# Fitting a nanobody to a YdhG-like domain

The nanobody studied here covers a patch of strands and loops on a bacterial YdhG-like domain-containing protein, where aromatic side chains lie among charged ones.

Target sequence: MSGADDVDAYIDGFPPETADRLRRVRAAITGEVPGGELRMRYGMPAVMLGGRYALHFAGWKKHIGLYPVPALDEAVEAEIAPYRSKTDSVVFPHTRPVPYDLIGRVTAAILALRADVR

Starting binder: QLQLVESGGGLVQPGGSLRLSCEASGSIDSILLTAWYRQAPGKQRELVAWIYDDGDINYADSVKGRFTISRDNAKNTVYLQMNSLRPEDTAIYYCAALLLGGGSFTFHWGKGTPVTVSS

The two are predicted to dock like this:
């Protein structure tokens, strides 16, 4: 099976509303990573960002998690600050709207940071 | 910096039970999740169960209903209660933790604790 098929199977295991949110999170990330490969890593879906880097998104009982999100530029960091949890962990509660546009901008910011390291 | 120490393995008869422990010390605040993996002789290491920092849990299909992962935050210890053990559960069981920091992952492994299920 392909990595995309494995990610689909993971998402399909959730209740319909959570599955829909996970698909939209996936779309927000993949929209910023043309040709980005999907894989299951550590039991979580990931979009490969090139080199050793990946951005994971996962469904949990109370929220959706996004990992790892390093320190970002000041403007984007200010927007994600309410969603930060543990070190490099960003979480979006199921009880509130998921900010898909922000997730896209976070992904783009991570790509810019990783390009500077290359 | 992070240390993971497994204990509780041993020899047990089919149908028996064991409780594995994984005690964490050091950089424990950075742990996103703690997992149990196992590796049988000649097989690839496979995921058994994991517990996310906020208590969310997942199991491999092969152990659902028989194994229970849990955590005692006061002791910084994650447990794997293994019931209704079968010979195919024989393996070295590894505790592992996924740490987030510096904008990246690191995956840390314990030394492993052997479990043998045999009559």
């Amino acid at each position: 099976m392909s990595g995309a098929d494995d990610v689909d199977a993971y998402i399909d295991g959730f209740p319909p509303e959570t599955a829909d949110r996970l698909r939209r999170v996936r779309a927000a990330i993949t929209g910023e990573v043309p040709g980005g490969e999907l894989r299951m890593r550590y039991g979580m879906p990931a979009v490969m960002l090139g080199g050793r880097y990946a951005l994971h998104f996962a469904g949990w009982k109370k929220h959706i998690g996004l990992y790892p999100v390093p320190a970002l530029d000041e403007a984007v960091e200010a927007e994600i600050a309410p969603y930060r949890s543990k070190t490099d962990s960003v979480v979006f509660p199921h009880t509130r709207p998921v900010p898909y546009d922000l997730i896209g901008r976070v992904t783009a910011a991570i790509l810019a940071l990783r390009a500077d390291v290359r | 910096q992070l240390q993971l120490v497994e204990s509780g393995g041993g020899l047990v008869q089919p149908g028996g039970s064991l409780r594995l422990s994984c005690e964490a010390s050091g950089s424990i605040d950075s742990i996103l999740l703690t997992a149990w993996y196992r590796q049988a002789p000649g097989k690839q290491r496979e995921l058994v169960a994991w517990i996310y920092d906020d208590g969310d849990i997942n199991y491999a299909d092969s152990v659902k209903g028989r194994f229970t992962i849990s955590r005692d935050n006061a002791k910084n210890t994650v447990y794997l209660q293994m019931n209704s053990l079968r010979p195919e559960d024989t393996a070295i069981y590894y505790c592992a933790a996924l740490l987030l920091g510096g904008g990246s992952f690191t995956f840390h492994w314990g030394k492993g604790t052997p479990v043998t299920v045999s009559s």

Structures and outcomes alike are computed, and none has been checked by experiment. Numbering is sequential along each chain and follows no antibody scheme. Each design mutates the current lead, initially the starting binder, and only improvements are carried forward.

## Design 1

Q: Are D to W at position 56 and G to N at position 103 deleterious to binding?

A: Yes, severely, by prediction. Originally, binder D56 in CDR2 touches target W60 and hydrogen-bonds to the K61 backbone, while binder G103 in CDR3 bonds through its backbone to target D88 and R114. The mutant cannot be placed reliably, and either change could be responsible.

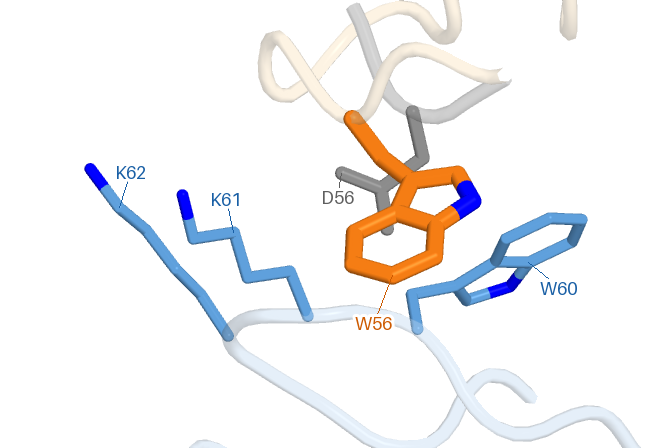
Position 56, D (gray) to W (orange), with target W60, K61 and K62 (blue). In every panel, a dashed line is a polar contact in that particular model; the discussion ignores those that don't recur across predictions.

## Design 2

Q: How does L to I at position 32 change binding?

A: It erodes predicted binding. Binder L32 in CDR1 rests against target Y67. Isoleucine branches nearer the backbone and may fit that ring less well, though its placement is uncertain.

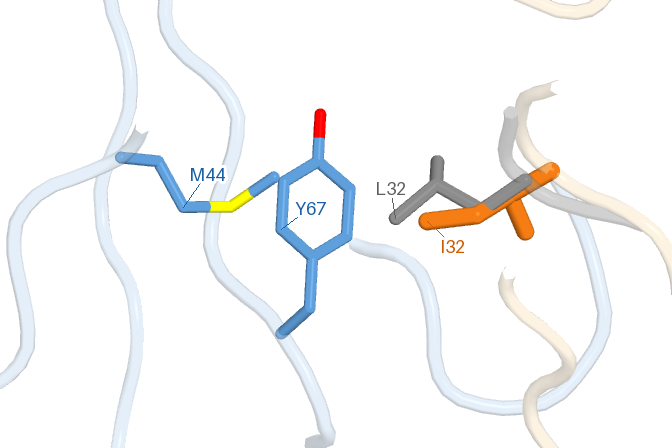
L to I at position 32, with target M44 and Y67.

## Design 3

Q: What does G to S at position 103 do to the strength of the complex?

A: It greatly weakens the modelled complex, leaving no dependable pose. Glycine may allow a backbone shape that serves the hydrogen bonds to target D88 and R114.

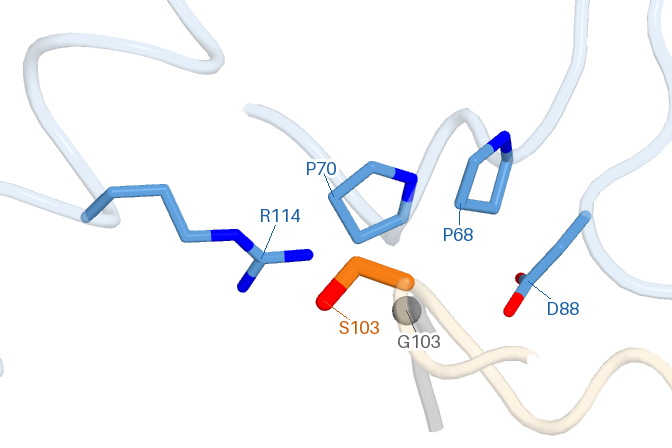
G to S at position 103, overlaid on the earlier pose, with target D88 and R114.

## Design 4

Q: With D to E at position 56 and G to V at position 101, how would the binder fare?

A: Likely worse than the current lead. Longer glutamate might disturb the bond to target K61, or valine might crowd CDR3 where glycine only grazes target T87 and D88. The uncertain structure cannot decide.

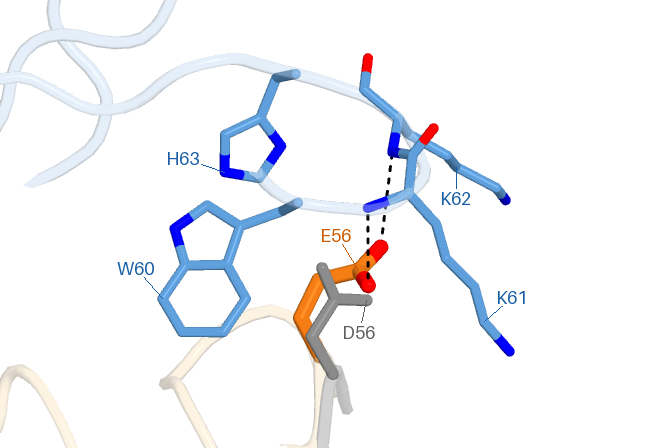
D to E at position 56, with target W60 and K61.

## Design 5

Q: Is L to P at position 98 deleterious?

A: No, it is predicted to be neutral, and the lead stands. This CDR3 position loses its packing on target Y42, and binder L100 leaves target S89. A new hydrogen bond from binder Y37 to the target Y42 backbone may compensate.

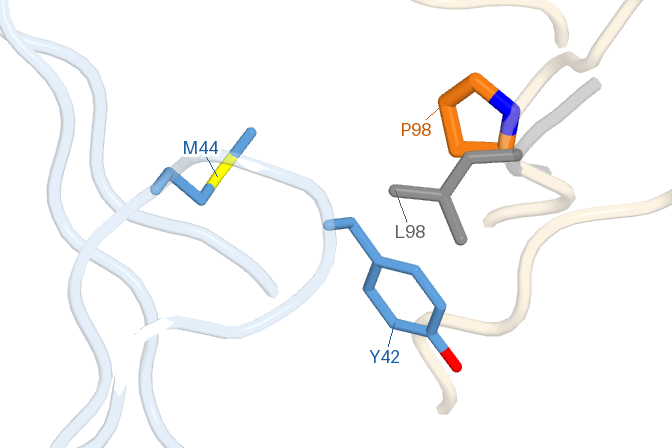
L to P at position 98, with target Y42 and M44.

## Design 6

Q: How do Y to D at position 52 and G to P at position 102 change binding?

A: They sharply erode predicted binding, and no clear pose emerges. Aspartate removes a CDR2 ring that lies against target W60, H63 and Y67. Proline constrains CDR3 where its backbone bonds to target D88. Either could matter.

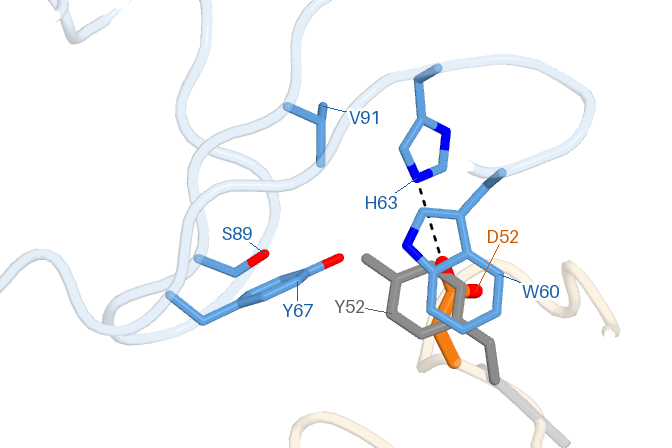
Y to D at position 52, with target W60, H63 and Y67.

## Design 7

Q: What do L to V at position 100 and G to P at position 102 do to the complex?

A: They are expected to weaken it greatly. Binder L100 nestles among target Y67, P68, D88 and S89; the new contacts are unresolved. Proline recurs in a large loss, making it a suspect, though it is never tested alone.

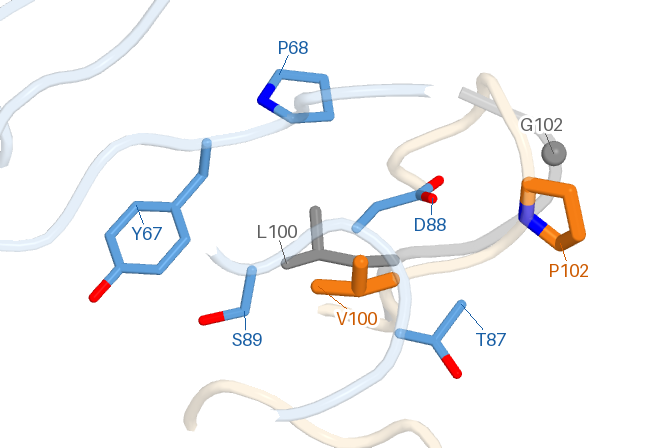
L to V at position 100 and G to P at position 102, overlaid on the earlier pose, with target Y67 and D88.

## Design 8

Q: With F to V at position 105 and F to Q at position 107, how would the binder fare?

A: Likely far better, so this becomes the current lead. In CDR3, binder F105 meets target H56 and Y67, whereas valine meets target Y42, H56 and P68. Binder Q107 retains the contact with target Y42. Less bulk may seat the loop better, but neither mutation can claim the gain alone.

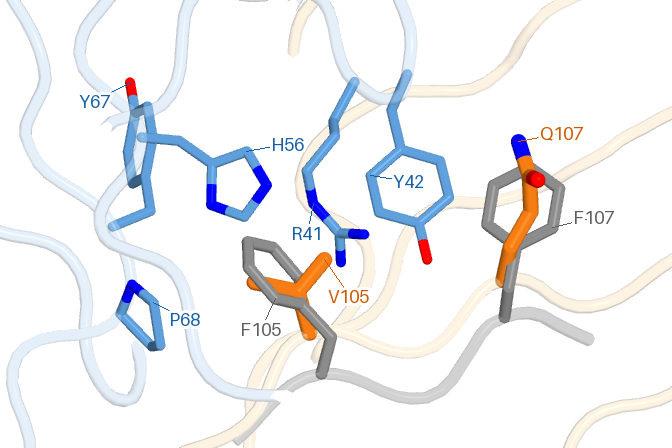
F to V at position 105 and F to Q at position 107, with target Y42, H56, Y67 and P68.

## Design 9

Q: Are Y to I at position 52 and L to M at position 98 deleterious?

A: No, they are computed to be neutral, and neither is kept. Isoleucine holds target W60 but gives up tyrosine's packing and hydrogen bonds with H63 and Y67. Methionine reaches target M44 as well as Y42, perhaps offsetting that.

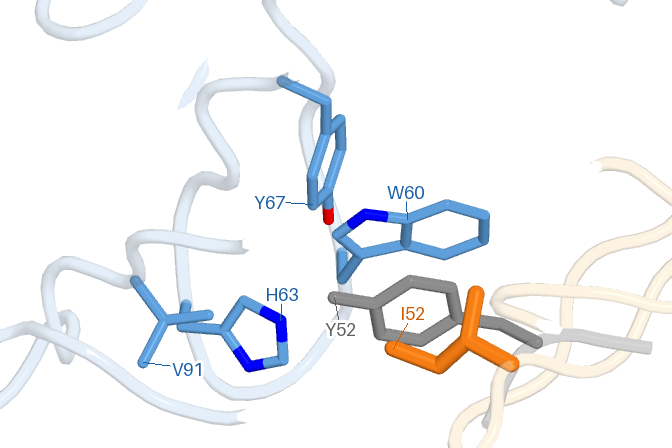
Y to I at position 52, with target W60, H63 and Y67.

## Design 10

Q: How does S to G at position 104 change binding?

A: It erodes predicted binding. Either residue at this CDR3 position only brushes target P68 and D88, but binder V105 loses contact with target H56. Another glycine may leave the loop too flexible.

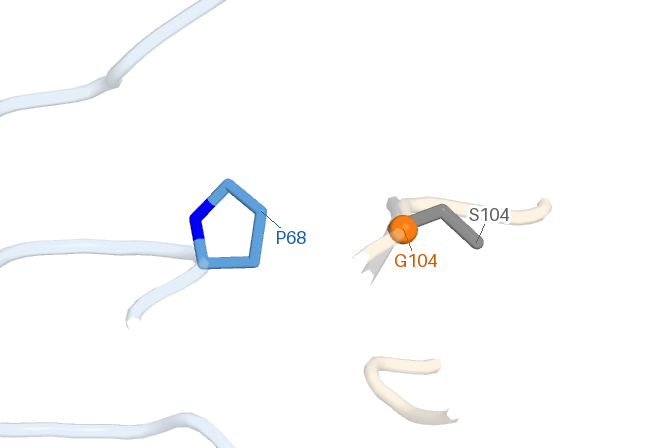
S to G at position 104, with target P68.

## Design 11

Q: What do L to Y at position 100 and S to K at position 104 do to the complex?

A: They greatly weaken it in the prediction. Tyrosine may be too large for leucine's place against target Y67, D88 and S89, while lysine adds length and charge. No trustworthy pose shows which matters.

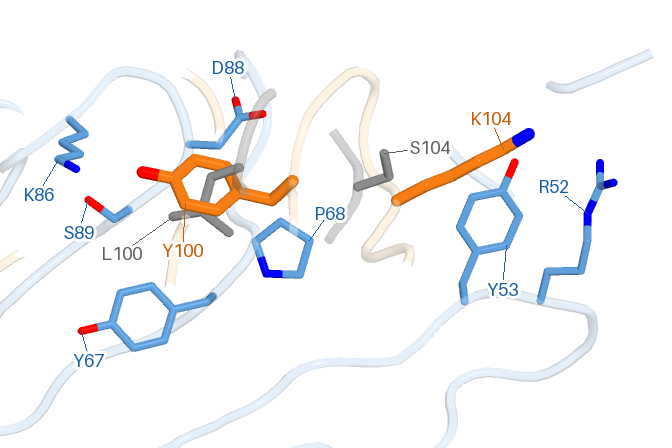
L to Y at position 100 and S to K at position 104, with target R52, Y53, Y67 and D88.

## Design 12

Q: With Y to L at position 52 and L to R at position 98, how would the binder fare?

A: Likely worse than the current lead. Leucine keeps only target W60. Arginine adds a hydrogen bond to the target Y42 backbone, and binder D54 adds one to target H63. However, binder D56 and V105 lose packing on target W60 and P68 respectively, which may outweigh those gains.

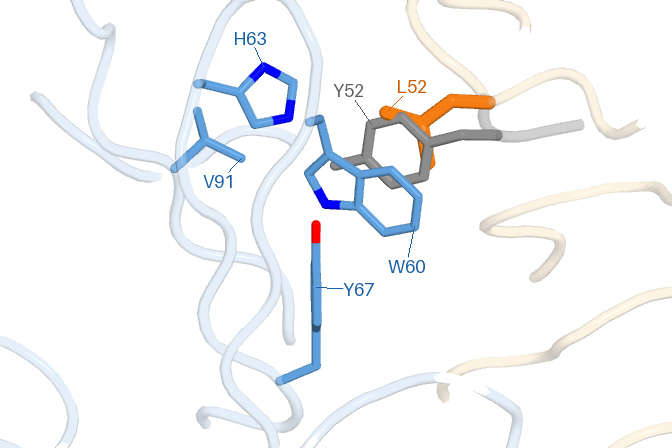
Y to L at position 52, with target W60, H63 and Y67.

## Design 13

Q: Are L to Y at position 32 and Q to I at position 107 deleterious?

A: Yes, the predicted loss is large. Binder L32 and Q107 rest on target Y67 and Y42 respectively. Added bulk or branching might upset either contact, but the mutant's geometry remains unclear.

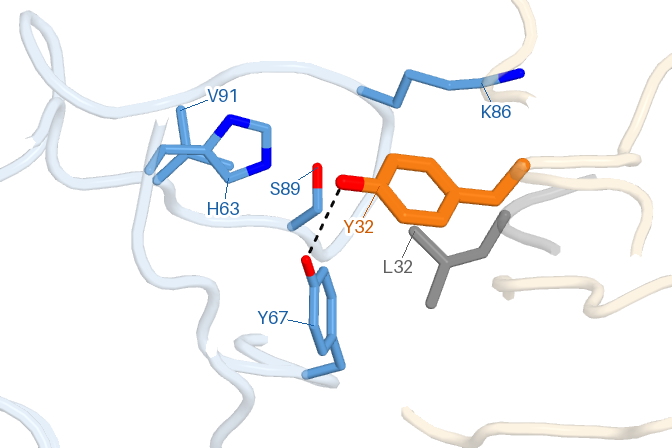
L to Y at position 32, with target H63, Y67 and K86.

## Design 14

Q: How do L to K at position 32 and G to L at position 102 change binding?

A: Predicted binding falls steeply, with no settled pose. Lysine brings charge to a nonpolar contact with target Y67, and leucine adds bulk where glycine now just skims target D88. Either may be costly.

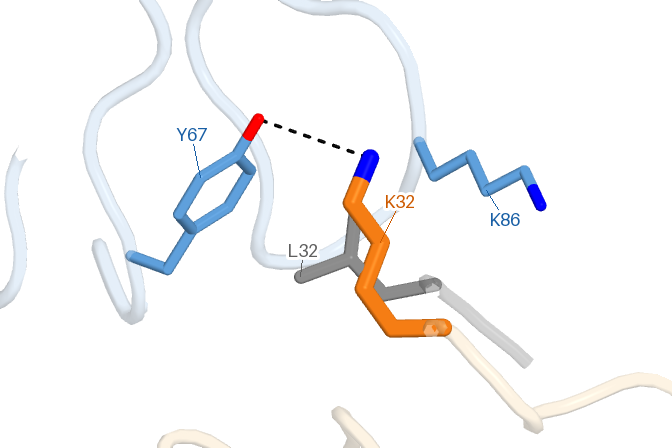
L to K at position 32, with target Y67 and K86.

## Design 15

Q: What do D to L at position 56 and V to W at position 105 do to the complex?

A: They greatly weaken the modelled complex and leave its arrangement uncertain. Leucine's side chain cannot hydrogen-bond to target K61, and tryptophan may overfill valine's space among target Y42, H56 and P68.

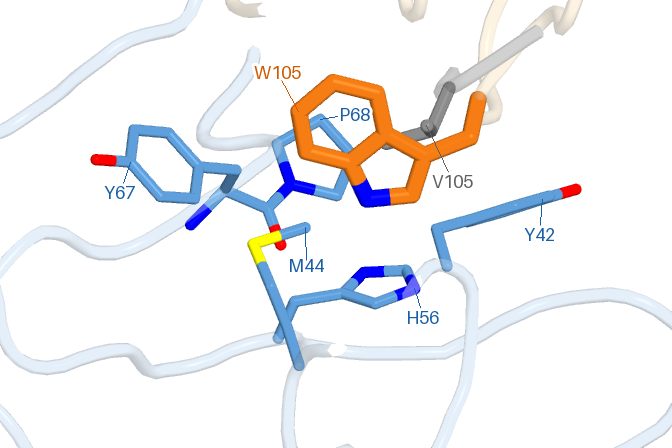
V to W at position 105, overlaid on the earlier pose, with target Y42, H56 and P68.

## Design 16

Q: With S to R at position 104, how would the binder fare?

A: Likely better, making this the current lead. Serine hardly engages the target, whereas arginine lies against target R52 and Y53. Binder L32, Y52 and D54 also gain contacts with target M44, W60 and H63 respectively. Together these apparently outweigh the like charge of target R52 and a lost bond from binder G103 to target D88.

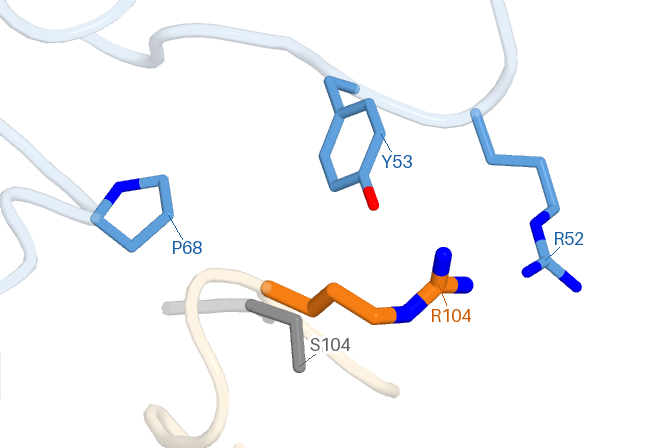
S to R at position 104, with target R52, Y53 and P68.

## Design 17

Q: Are Y to S at position 52 and L to V at position 100 deleterious?

A: No, they are predicted to be advantageous, and both are kept. Serine touches only target W60, giving up tyrosine's hydrogen bonds. Valine keeps target Y67 and D88 and trades T87 and S89 for P68. Binder L32 reaches target W60, binder D54 and G102 gain hydrogen bonds to target H63 and D88 respectively, and the charges of binder R104 and target R52 separate. These shifts may explain the joint gain.

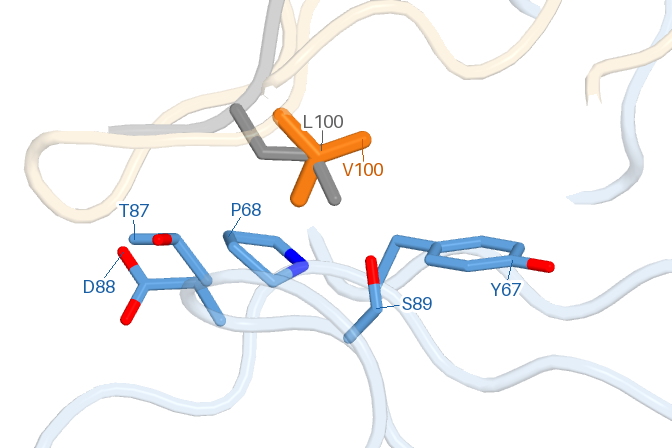
L to V at position 100, with target Y67, P68 and D88.

## What the predictions favor

Design 17 is the best overall, predicted to bind far better than the start. It carries the new residues S52, V100, R104, V105 and Q107.

Final binder: QLQLVESGGGLVQPGGSLRLSCEASGSIDSILLTAWYRQAPGKQRELVAWISDDGDINYADSVKGRFTISRDNAKNTVYLQMNSLRPEDTAIYYCAALLVGGGRVTQHWGKGTPVTVSS

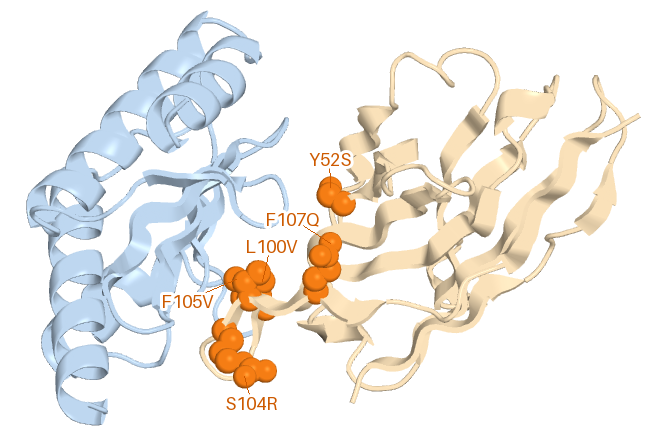
The final complex, target pale blue and binder pale orange, with side chains that differ from the start as orange spheres.

The predictions favor modest nonpolar side chains against the target's rings: binder L32 on target W60 and Y67, V100 on target Y67, and V105 on target Y42, H56 and Y67. Binder W50 also covers target W60, while L98 and Q107 meet target Y42. Binder position 52 need not be aromatic, at least alongside V100, and position 104 prefers arginine to serine or glycine.

Aspartates supply polar links, with binder D53, D54 and D56 engaging target K86, H63 and K61 respectively. The backbones of binder G102 and G103 bond to target D88, the latter also to R114. The clearest changes to avoid are serine at binder position 103, isoleucine at 32 and glycine at 104. Paired mutations argue more tentatively against replacing binder D56 or G102, or placing large rings at positions 32, 100 and 105.